The binder covers a largely helical, hydrophobic surface on a cyclic nucleotide-binding domain-containing protein from Chloroflexota, along with the edges of nearby strands and loops. It starts as an 86-residue minibinder with a phenylalanine-rich N-terminal loop and two helices. Nothing here has been assayed: all structures and effects on binding are model predictions.

Target sequence: MIDSIFPLRESELFSGLSSGDLSSIANMCVDSRVGEGAMLFAQGHNAAWLYIVTDGLIALQTSMRAPHAGQPRSTTVALCGRGEIVGWSAMMEPFRYVLSASAWHDCRLIAIDASLLRRSLDSNPLIGFVVMQSLFQVMSRRAHQVTEALVKERQATAARMRTNTDW

Starting binder: MFFFFFFSSSSSSSSDLIWAKFFVKSYKQILKALKKAVKKLEDHVENSGDDDDDRDDFVKKAKKIVAEFEAEYAELQELVEEAEED

The two are predicted to dock like this:
């Protein structure tokens, strides 16, 4: 368990909760460290922990879709820093990580026991909804960003097709 | 996972569709969990025996939020499917 609720309060997921609720979540948490280059968790593995980065940078990575060419290749898709959540797949069925996570620099994290957190939210449906709504508010902002990126890509492709005539 | 889309410096255009597909899958998973949370909230309010208008209004608001996210998911899914056909 951790001694301070401030890292939980600073996170976007829990910032709307009372100090009493944050203290309850803090009882499910432990301090964690991962050294530069070390893996925090692997894509496809059982997701027992949700993490908040308190210092350093975590690289989220996925295997590229490669033919039978030998070693799979990793692609870094995001860097997560102080206050950001890593491993939210631990909260969703089938409770398996959908990306790998590795330390870009030495990192300190808070590790939250996901089974305890899920049970706590299930037993308190009002708080459970508030936490899930916060998650969806961030997802909604991301959906707008993804939509903009895809629209730009389609417009650029359409413009290239108009300039690349078959004549 | 879902916070990695917040980092704007990851603007690789060749991977935008790959990330959109991950996002759609993640959105679907989280939407299922949100619906489950709303159902538990609704059951809690109905079974409490001391229902009042404020709790009923909160359940109605929660259901409305879910419907909004369902519509957003459907639009995003359609956009990703159209991008795959190109």
């Amino acid at each position: 368990m951790i001694d301070s609720i401030f890292p939980l309060r600073e996170s976007e997921l829990f910032s709307g909760l009372s100090s009493g609720d944050l203290s309850s979540i803090a009882n499910m948490c432990v301090d964690s460290r991962v050294g530069e280059g070390a893996m925090l968790f692997a894509q496809g593995h059982n997701a027992a922990w949700l993490y908040i980065v308190t210092d350093g940078l975590i690289a989220l990575q996925t295997s590229m879709r490669a033919p039978h060419a030998g070693q799979p290749r990793s692609t870094t898709v995001a860097l997560c820093g102080r206050g950001e959540i890593v491993g939210w797949s631990a909260m969703m069925e089938p409770f398996r990580y959908v990306l790998s996570a590795s330390a870009w620099h030495d990192c300190r994290l808070i590790a939250i026991d996901a089974s305890l957190l899920r049970r706590s939210l299930d037993s308190n449906p009002l708080i459970g909804f508030v936490v899930m709504q916060s998650l969806f508010q961030v997802m909604s902002r991301r959906a707008h960003q993804v939509t903009e990126a895809l629209v730009k890509e389609r417009q650029a492709t359409a413009a290239r097709m108009r300039t690349n005539t078959d004549w | 996972m879902f916070f990695f889309f917040f980092f704007s410096s990851s603007s690789s255009s060749s991977s935008d569709l790959i990330w959109a597909k991950f996002f759609v899958k993640s959105y679907k998973q989280i939407l299922k969990a949100l619906k489950k949370a709303v159902k538990k909230l609704e059951d809690h309010v109905e079974n409490s025996g001391d229902d009042d208008d404020d709790r009923d209004d909160f359940v109605k608001k929660a259901k409305k939020i879910v419907a909004e996210f369902e519509a957003e998911y459907a639009e995003l899914q359609e956009l990703v499917e159209e991008a795959e056909e190109d």

Each design is made from, and compared with, the best one so far, called the parent.

## Design 1: Ser11Asp and Ala37Ser

Together, Ser11Asp and Ala37Ser increase predicted binding. Position 11, in the first helix, has no steady target contact before or after. Farther along that helix, Ser37 keeps alanine's packing against target Met132 and adds a hydrogen bond to the backbone of target Phe129. A small hydroxyl suits such a close approach, though neither substitution is tested alone. Both are carried forward.

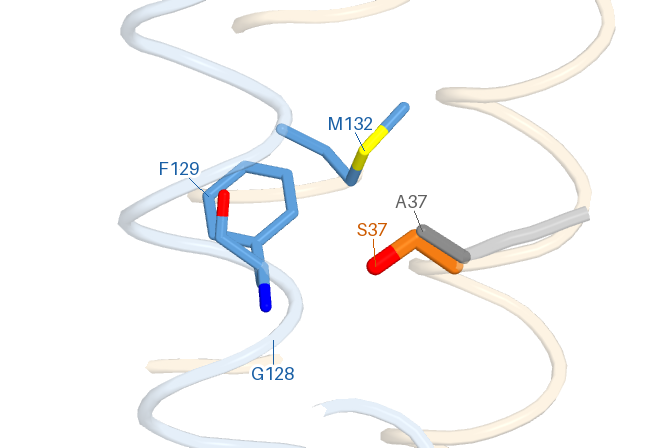
Ala37Ser beside target Gly128, Phe129 and Met132, with the old side chain in gray, the new one in orange and target residues in blue. Only one of the repeated predictions is pictured each time, with dashes for its possible hydrogen bonds; the description keeps to bonds found in a majority of the models.

## Design 2: Asp16Leu

Computationally, the binder carrying Asp16Leu binds better than the parent. Asp16, in the first helix, holds a negative charge close to target Glu153. Leucine instead packs against target Ala149, Leu150 and Glu153, so it probably both relieves repulsion and covers a hydrophobic patch. This design becomes the parent.

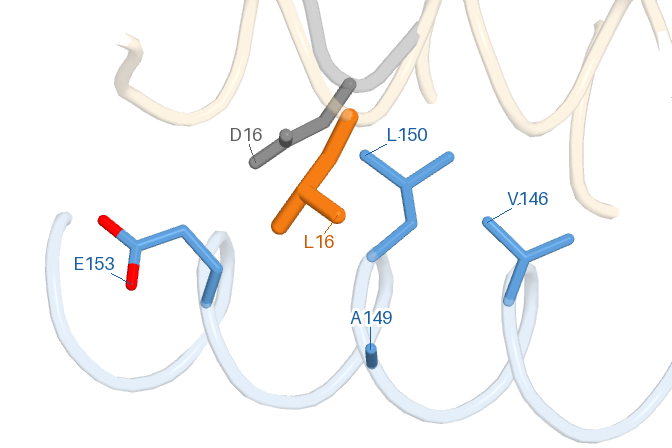
Asp16Leu with target Val146, Ala149, Leu150 and Glu153.

## Design 3: Glu72Leu

In this binder, Glu72Leu is predicted to reduce binding. Glu72, in the second helix, hydrogen-bonds to target Ser140. Leucine cannot do so and rests against target His144 instead, which apparently does not make up for the lost bond. Glu72 stays.

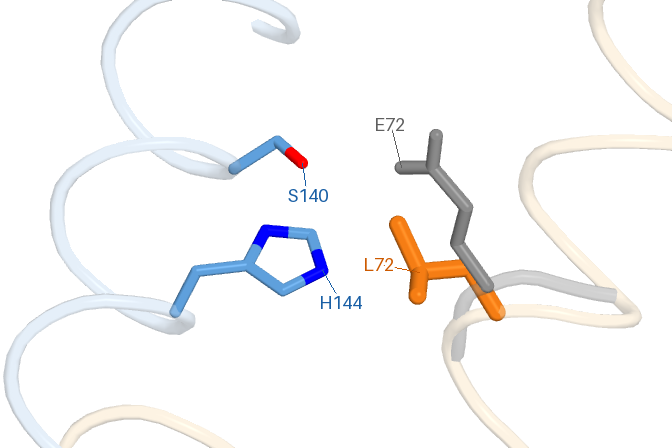
Glu72Leu with target Ser140 and His144.

## Design 4: Leu34Arg

Under Leu34Arg, predicted binding is far worse. Leu34 projects from the first helix onto target Phe129, Met132, Gln133 and Phe136. The arginine variant cannot be placed reliably on the target, so its contacts are unknown. A long, charged side chain is probably hard to bury in this mostly nonpolar site, and the substitution is dropped.

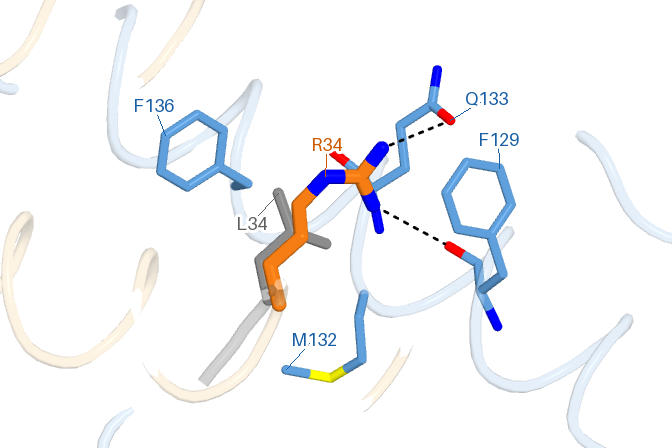
Leu34Arg with target Phe129, Met132, Gln133 and Phe136.

## Design 5: Glu82Asp

The Glu82Asp variant's predicted affinity is about the same as the parent's. Near the end of the second helix, either acid only grazes target Arg154, so shortening the side chain has little to disturb. The parent is unchanged.

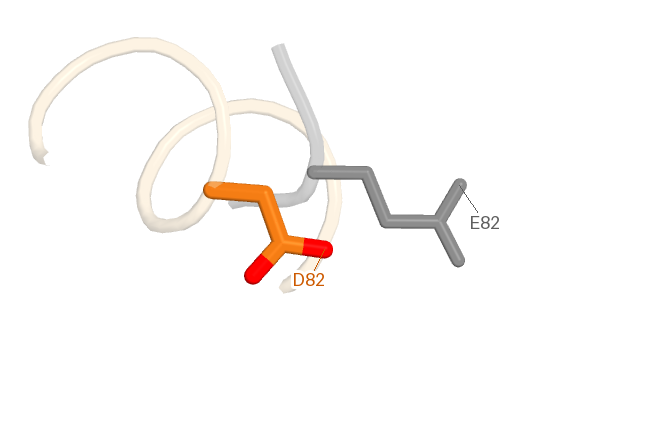
Glu82Asp, with no target residue close enough to be drawn.

## Design 6: Phe4Tyr

Phe4Tyr brings no clear change in computed binding. Phe4, in the N-terminal loop, packs on target Leu79 and forms a backbone-to-backbone hydrogen bond with it, whereas tyrosine only brushes that residue. The small cost suggests that this loop contact contributes little. Phe4 is retained.

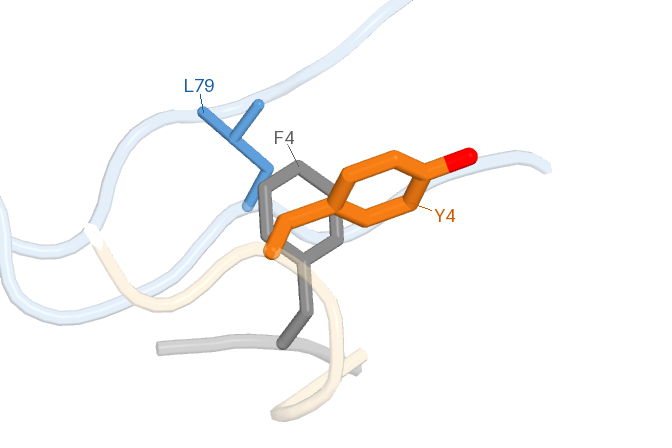
Phe4Tyr with target Leu79.

## Design 7: Tyr27Glu

The binder carrying Tyr27Glu compares favorably with the parent in predicted binding. Tyr27, midway along the first helix, lies against target Phe136, Ser140 and Ala143. Glutamate still reaches Phe136 and Ser140 but leaves Ala143. Elsewhere, binder Phe23 gains packing on target Met139, while binder Leu34 and Ser37 lose some of theirs. These contacts do not clearly explain the gain. Glu27 is carried forward.

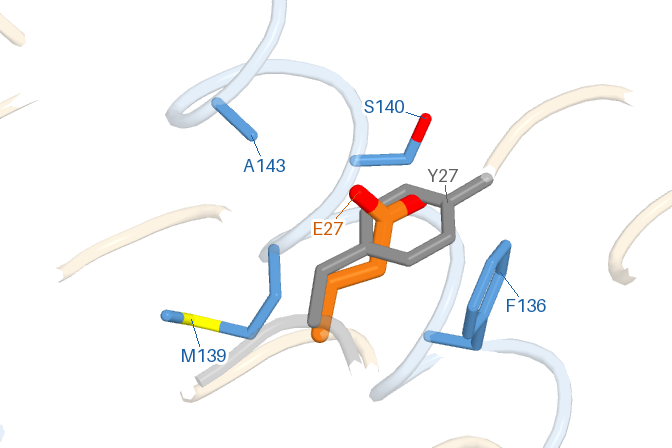
Tyr27Glu with target Phe136, Met139, Ser140 and Ala143.

## Design 8: Phe3Glu and Ile18Phe

In this binder, Phe3Glu with Ile18Phe leaves modelled binding essentially unaltered. Phe3, in the loop, packs on target Ala78, Cys80 and Arg142, with a backbone hydrogen bond to target Glu84. Glu3 trades these for a backbone bond to target Leu79, which binder Phe4 gives up. In the first helix, Ile18 skims target Met64, and Phe18 finds no steady partner. The loop seems able to rearrange cheaply, though opposing effects could cancel. Neither substitution is kept.

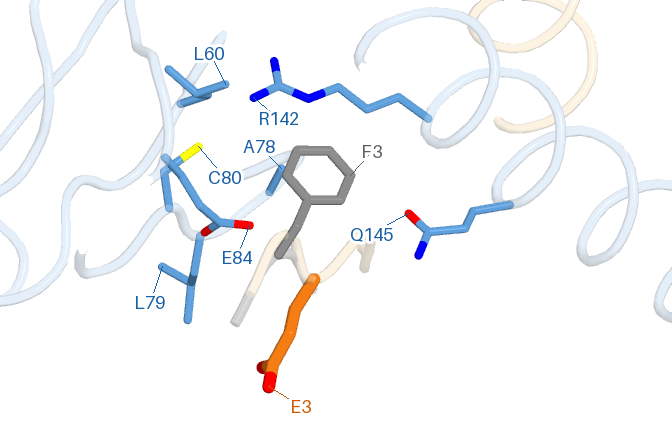
Phe3Glu with target Leu60, Ala78, Leu79, Cys80, Glu84, Arg142 and Gln145.

## Design 9: Phe23Ile

With Phe23Ile, binding is predicted to be better. Isoleucine keeps the first helix packed against target Met139, Arg142, Ala143 and Val146, but loses the ring's reach to target Val77. Binder Ile18 now meets Val77, binder Leu16 gains target Val146, and binder Ser13 hydrogen-bonds to target Glu153, while the loop's Phe3 loses contacts. The smaller hydrophobic side chain may let the helix settle more snugly. This design becomes the parent.

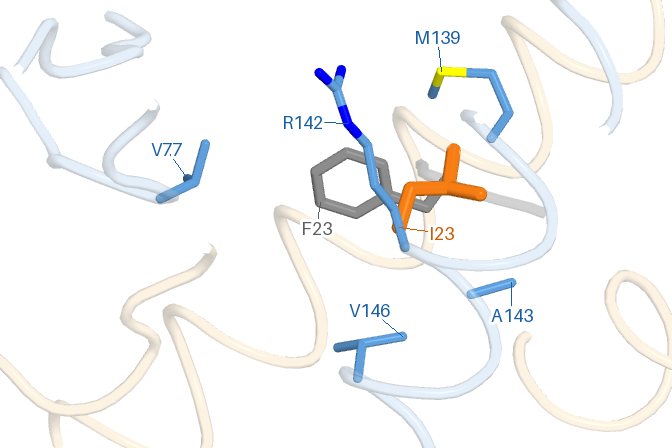
Phe23Ile with target Val77, Met139, Arg142, Ala143 and Val146.

## Design 10: Ser13Glu and Ala20Leu

The variant with Ser13Glu and Ala20Leu, both in the first helix, roughly maintains predicted affinity. Glu13 exchanges serine's hydrogen bond to target Glu153 for packing on target Leu150 and a salt bridge with target Arg154. Leu20 keeps alanine's contact with target Val146 and extends to target Ala143. Neighboring binder residues Ile18, Trp19 and Phe22 each lose some packing, which may offset the additions. The parent stands.

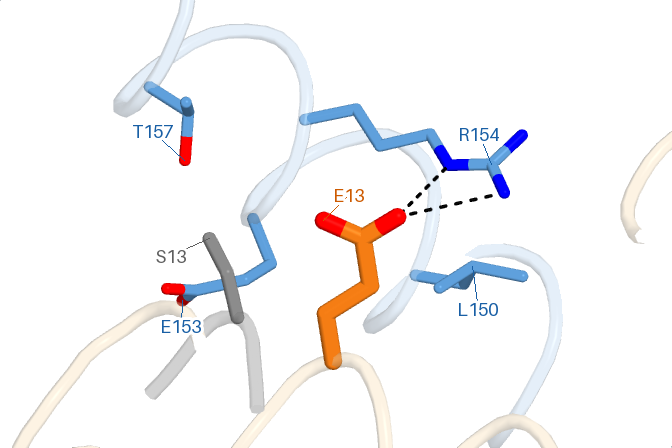
Ser13Glu with target Leu150, Glu153, Arg154 and Thr157.

## Design 11: Leu34Gln

Leu34Gln decreases computed binding. Leucine touches target Phe129, Met132 and Phe136, whereas glutamine keeps only Met132. Since both a charged and a neutral polar replacement fare worse, this site between aromatic rings appears to need a hydrophobic side chain. Leu34 stays.

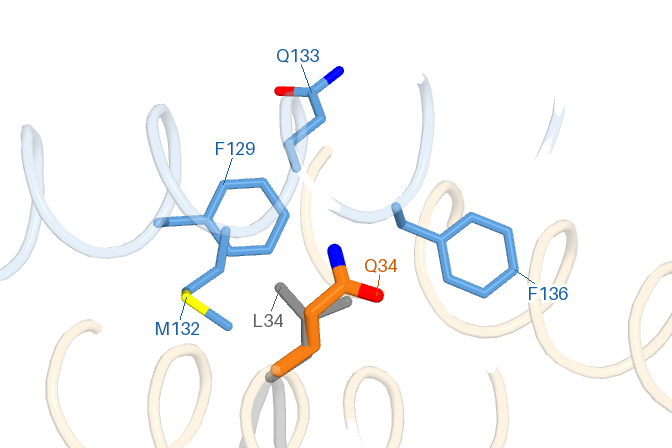
Leu34Gln with target Phe129, Met132, Gln133 and Phe136.

## Design 12: Phe2Tyr

Computationally, the binder carrying Phe2Tyr binds comparably to the parent. Phe2, in the loop, makes only glancing contact with target Ala78, Leu79 and Glu84, and tyrosine makes no steady contact. There is apparently little to lose here, and the substitution is not adopted.

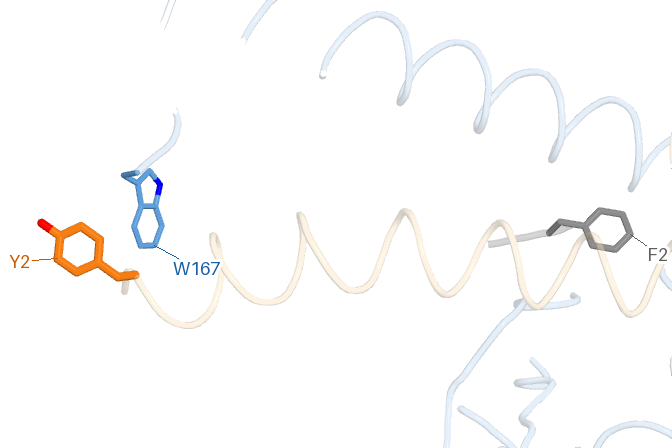
Phe2Tyr with target Trp167, the old binder laid onto the new pose.

## Design 13: Ser13Glu and Ala83Glu

Ser13Glu combined with Ala83Glu is not predicted to alter binding appreciably. Glu13 replaces the hydrogen bond to target Glu153 with packing, and forms a salt bridge with target Arg154. At the end of the second helix, Ala83 scarcely reaches Arg154, while Glu83 packs on it and also forms a salt bridge. Ion pairs at an interface's edge compete with water, which may be why these add so little. Neither substitution is kept.

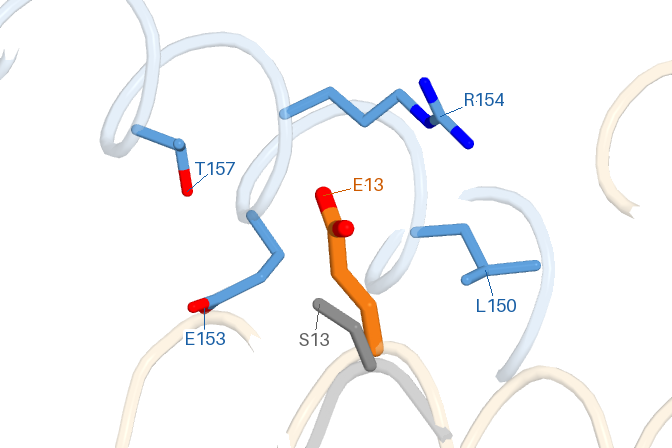
Ser13Glu, from the design that also carries Ala83Glu, with target Leu150, Glu153, Arg154 and Thr157.

## Design 14: Leu31Thr

Under Leu31Thr, modelled binding is worse. Leu31, in the first helix, packs on target Phe136, which the shorter, more polar threonine hardly reaches. Binder Ser37 and Val66 also lose their hydrogen bond and packing, respectively, with target Phe129. Poorer coverage of these rings is the likely cost, and Leu31 remains.

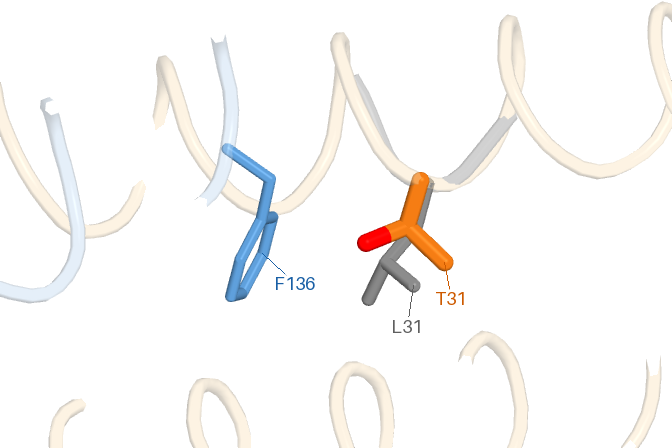
Leu31Thr with target Phe136.

## Design 15: Ser13Glu

The Ser13Glu variant's expected affinity stays close to the parent's. On its own, Glu13 gives up the hydrogen bond to target Glu153 and only grazes target Leu150 and Arg154. As in the paired designs, glutamate brings no clear benefit, suggesting a tolerant position. Ser13 is retained.

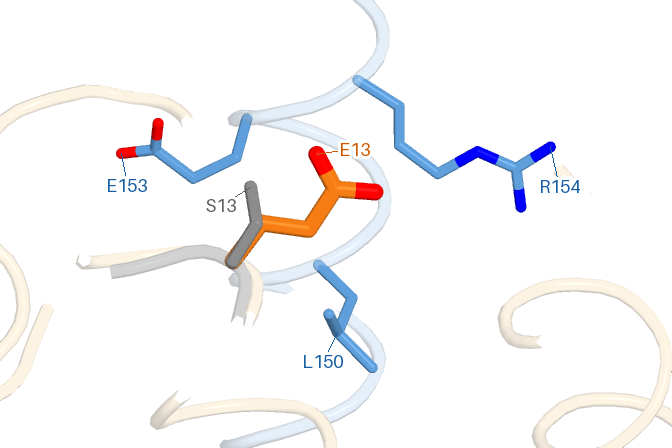
Ser13Glu alone, with target Leu150, Glu153 and Arg154.

## The best design

Design 9 is the best overall, carrying Ser11Asp, Asp16Leu, Phe23Ile, Tyr27Glu and Ala37Ser. It is predicted to bind far better than the starting binder, with a confidently modelled interface.

Final binder: MFFFFFFSSSDSSSSLLIWAKFIVKSEKQILKALKKSVKKLEDHVENSGDDDDDRDDFVKKAKKIVAEFEAEYAELQELVEEAEED

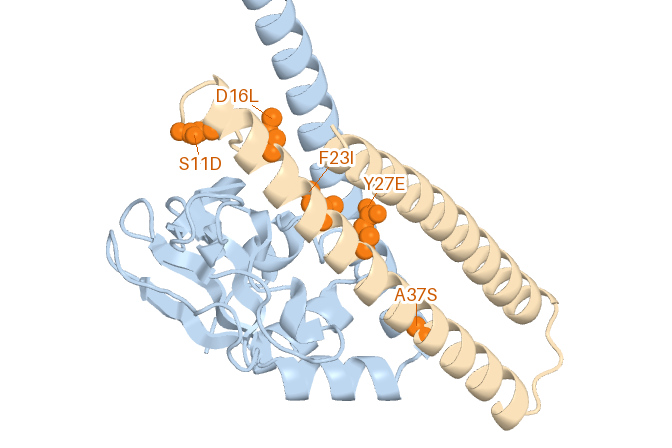
The final complex, with the target in pale blue, the binder in pale orange and side chains that differ from the start as orange spheres.

## What this target wants

The predictions favor a hydrophobic face along the binder's first helix. Leu31 and Leu34 cover target Phe136, with Leu34 also reaching target Phe129 and Met132. Isoleucine is preferred to phenylalanine at binder position 23, against target Met139 and Val146, and leucine to aspartate at position 16, beside target Leu150 and Glu153. Binder Trp19, Phe22, Ile30, Phe58 and Phe69 also pack at the interface, but are not varied.

Polar side chains are favored at particular spots: binder Glu72 bonding to target Ser140, glutamate over tyrosine at position 27, and possibly Ser37 against the backbone of target Phe129, though it is tested only alongside Asp11.

The predictions argue against polar replacements at binder positions 31 and 34, an acid at 16, and trading Glu72's hydrogen bond for hydrophobic bulk. The substitutions tried in the N-terminal loop, and added salt bridges to target Arg154, bring no clear predicted gain.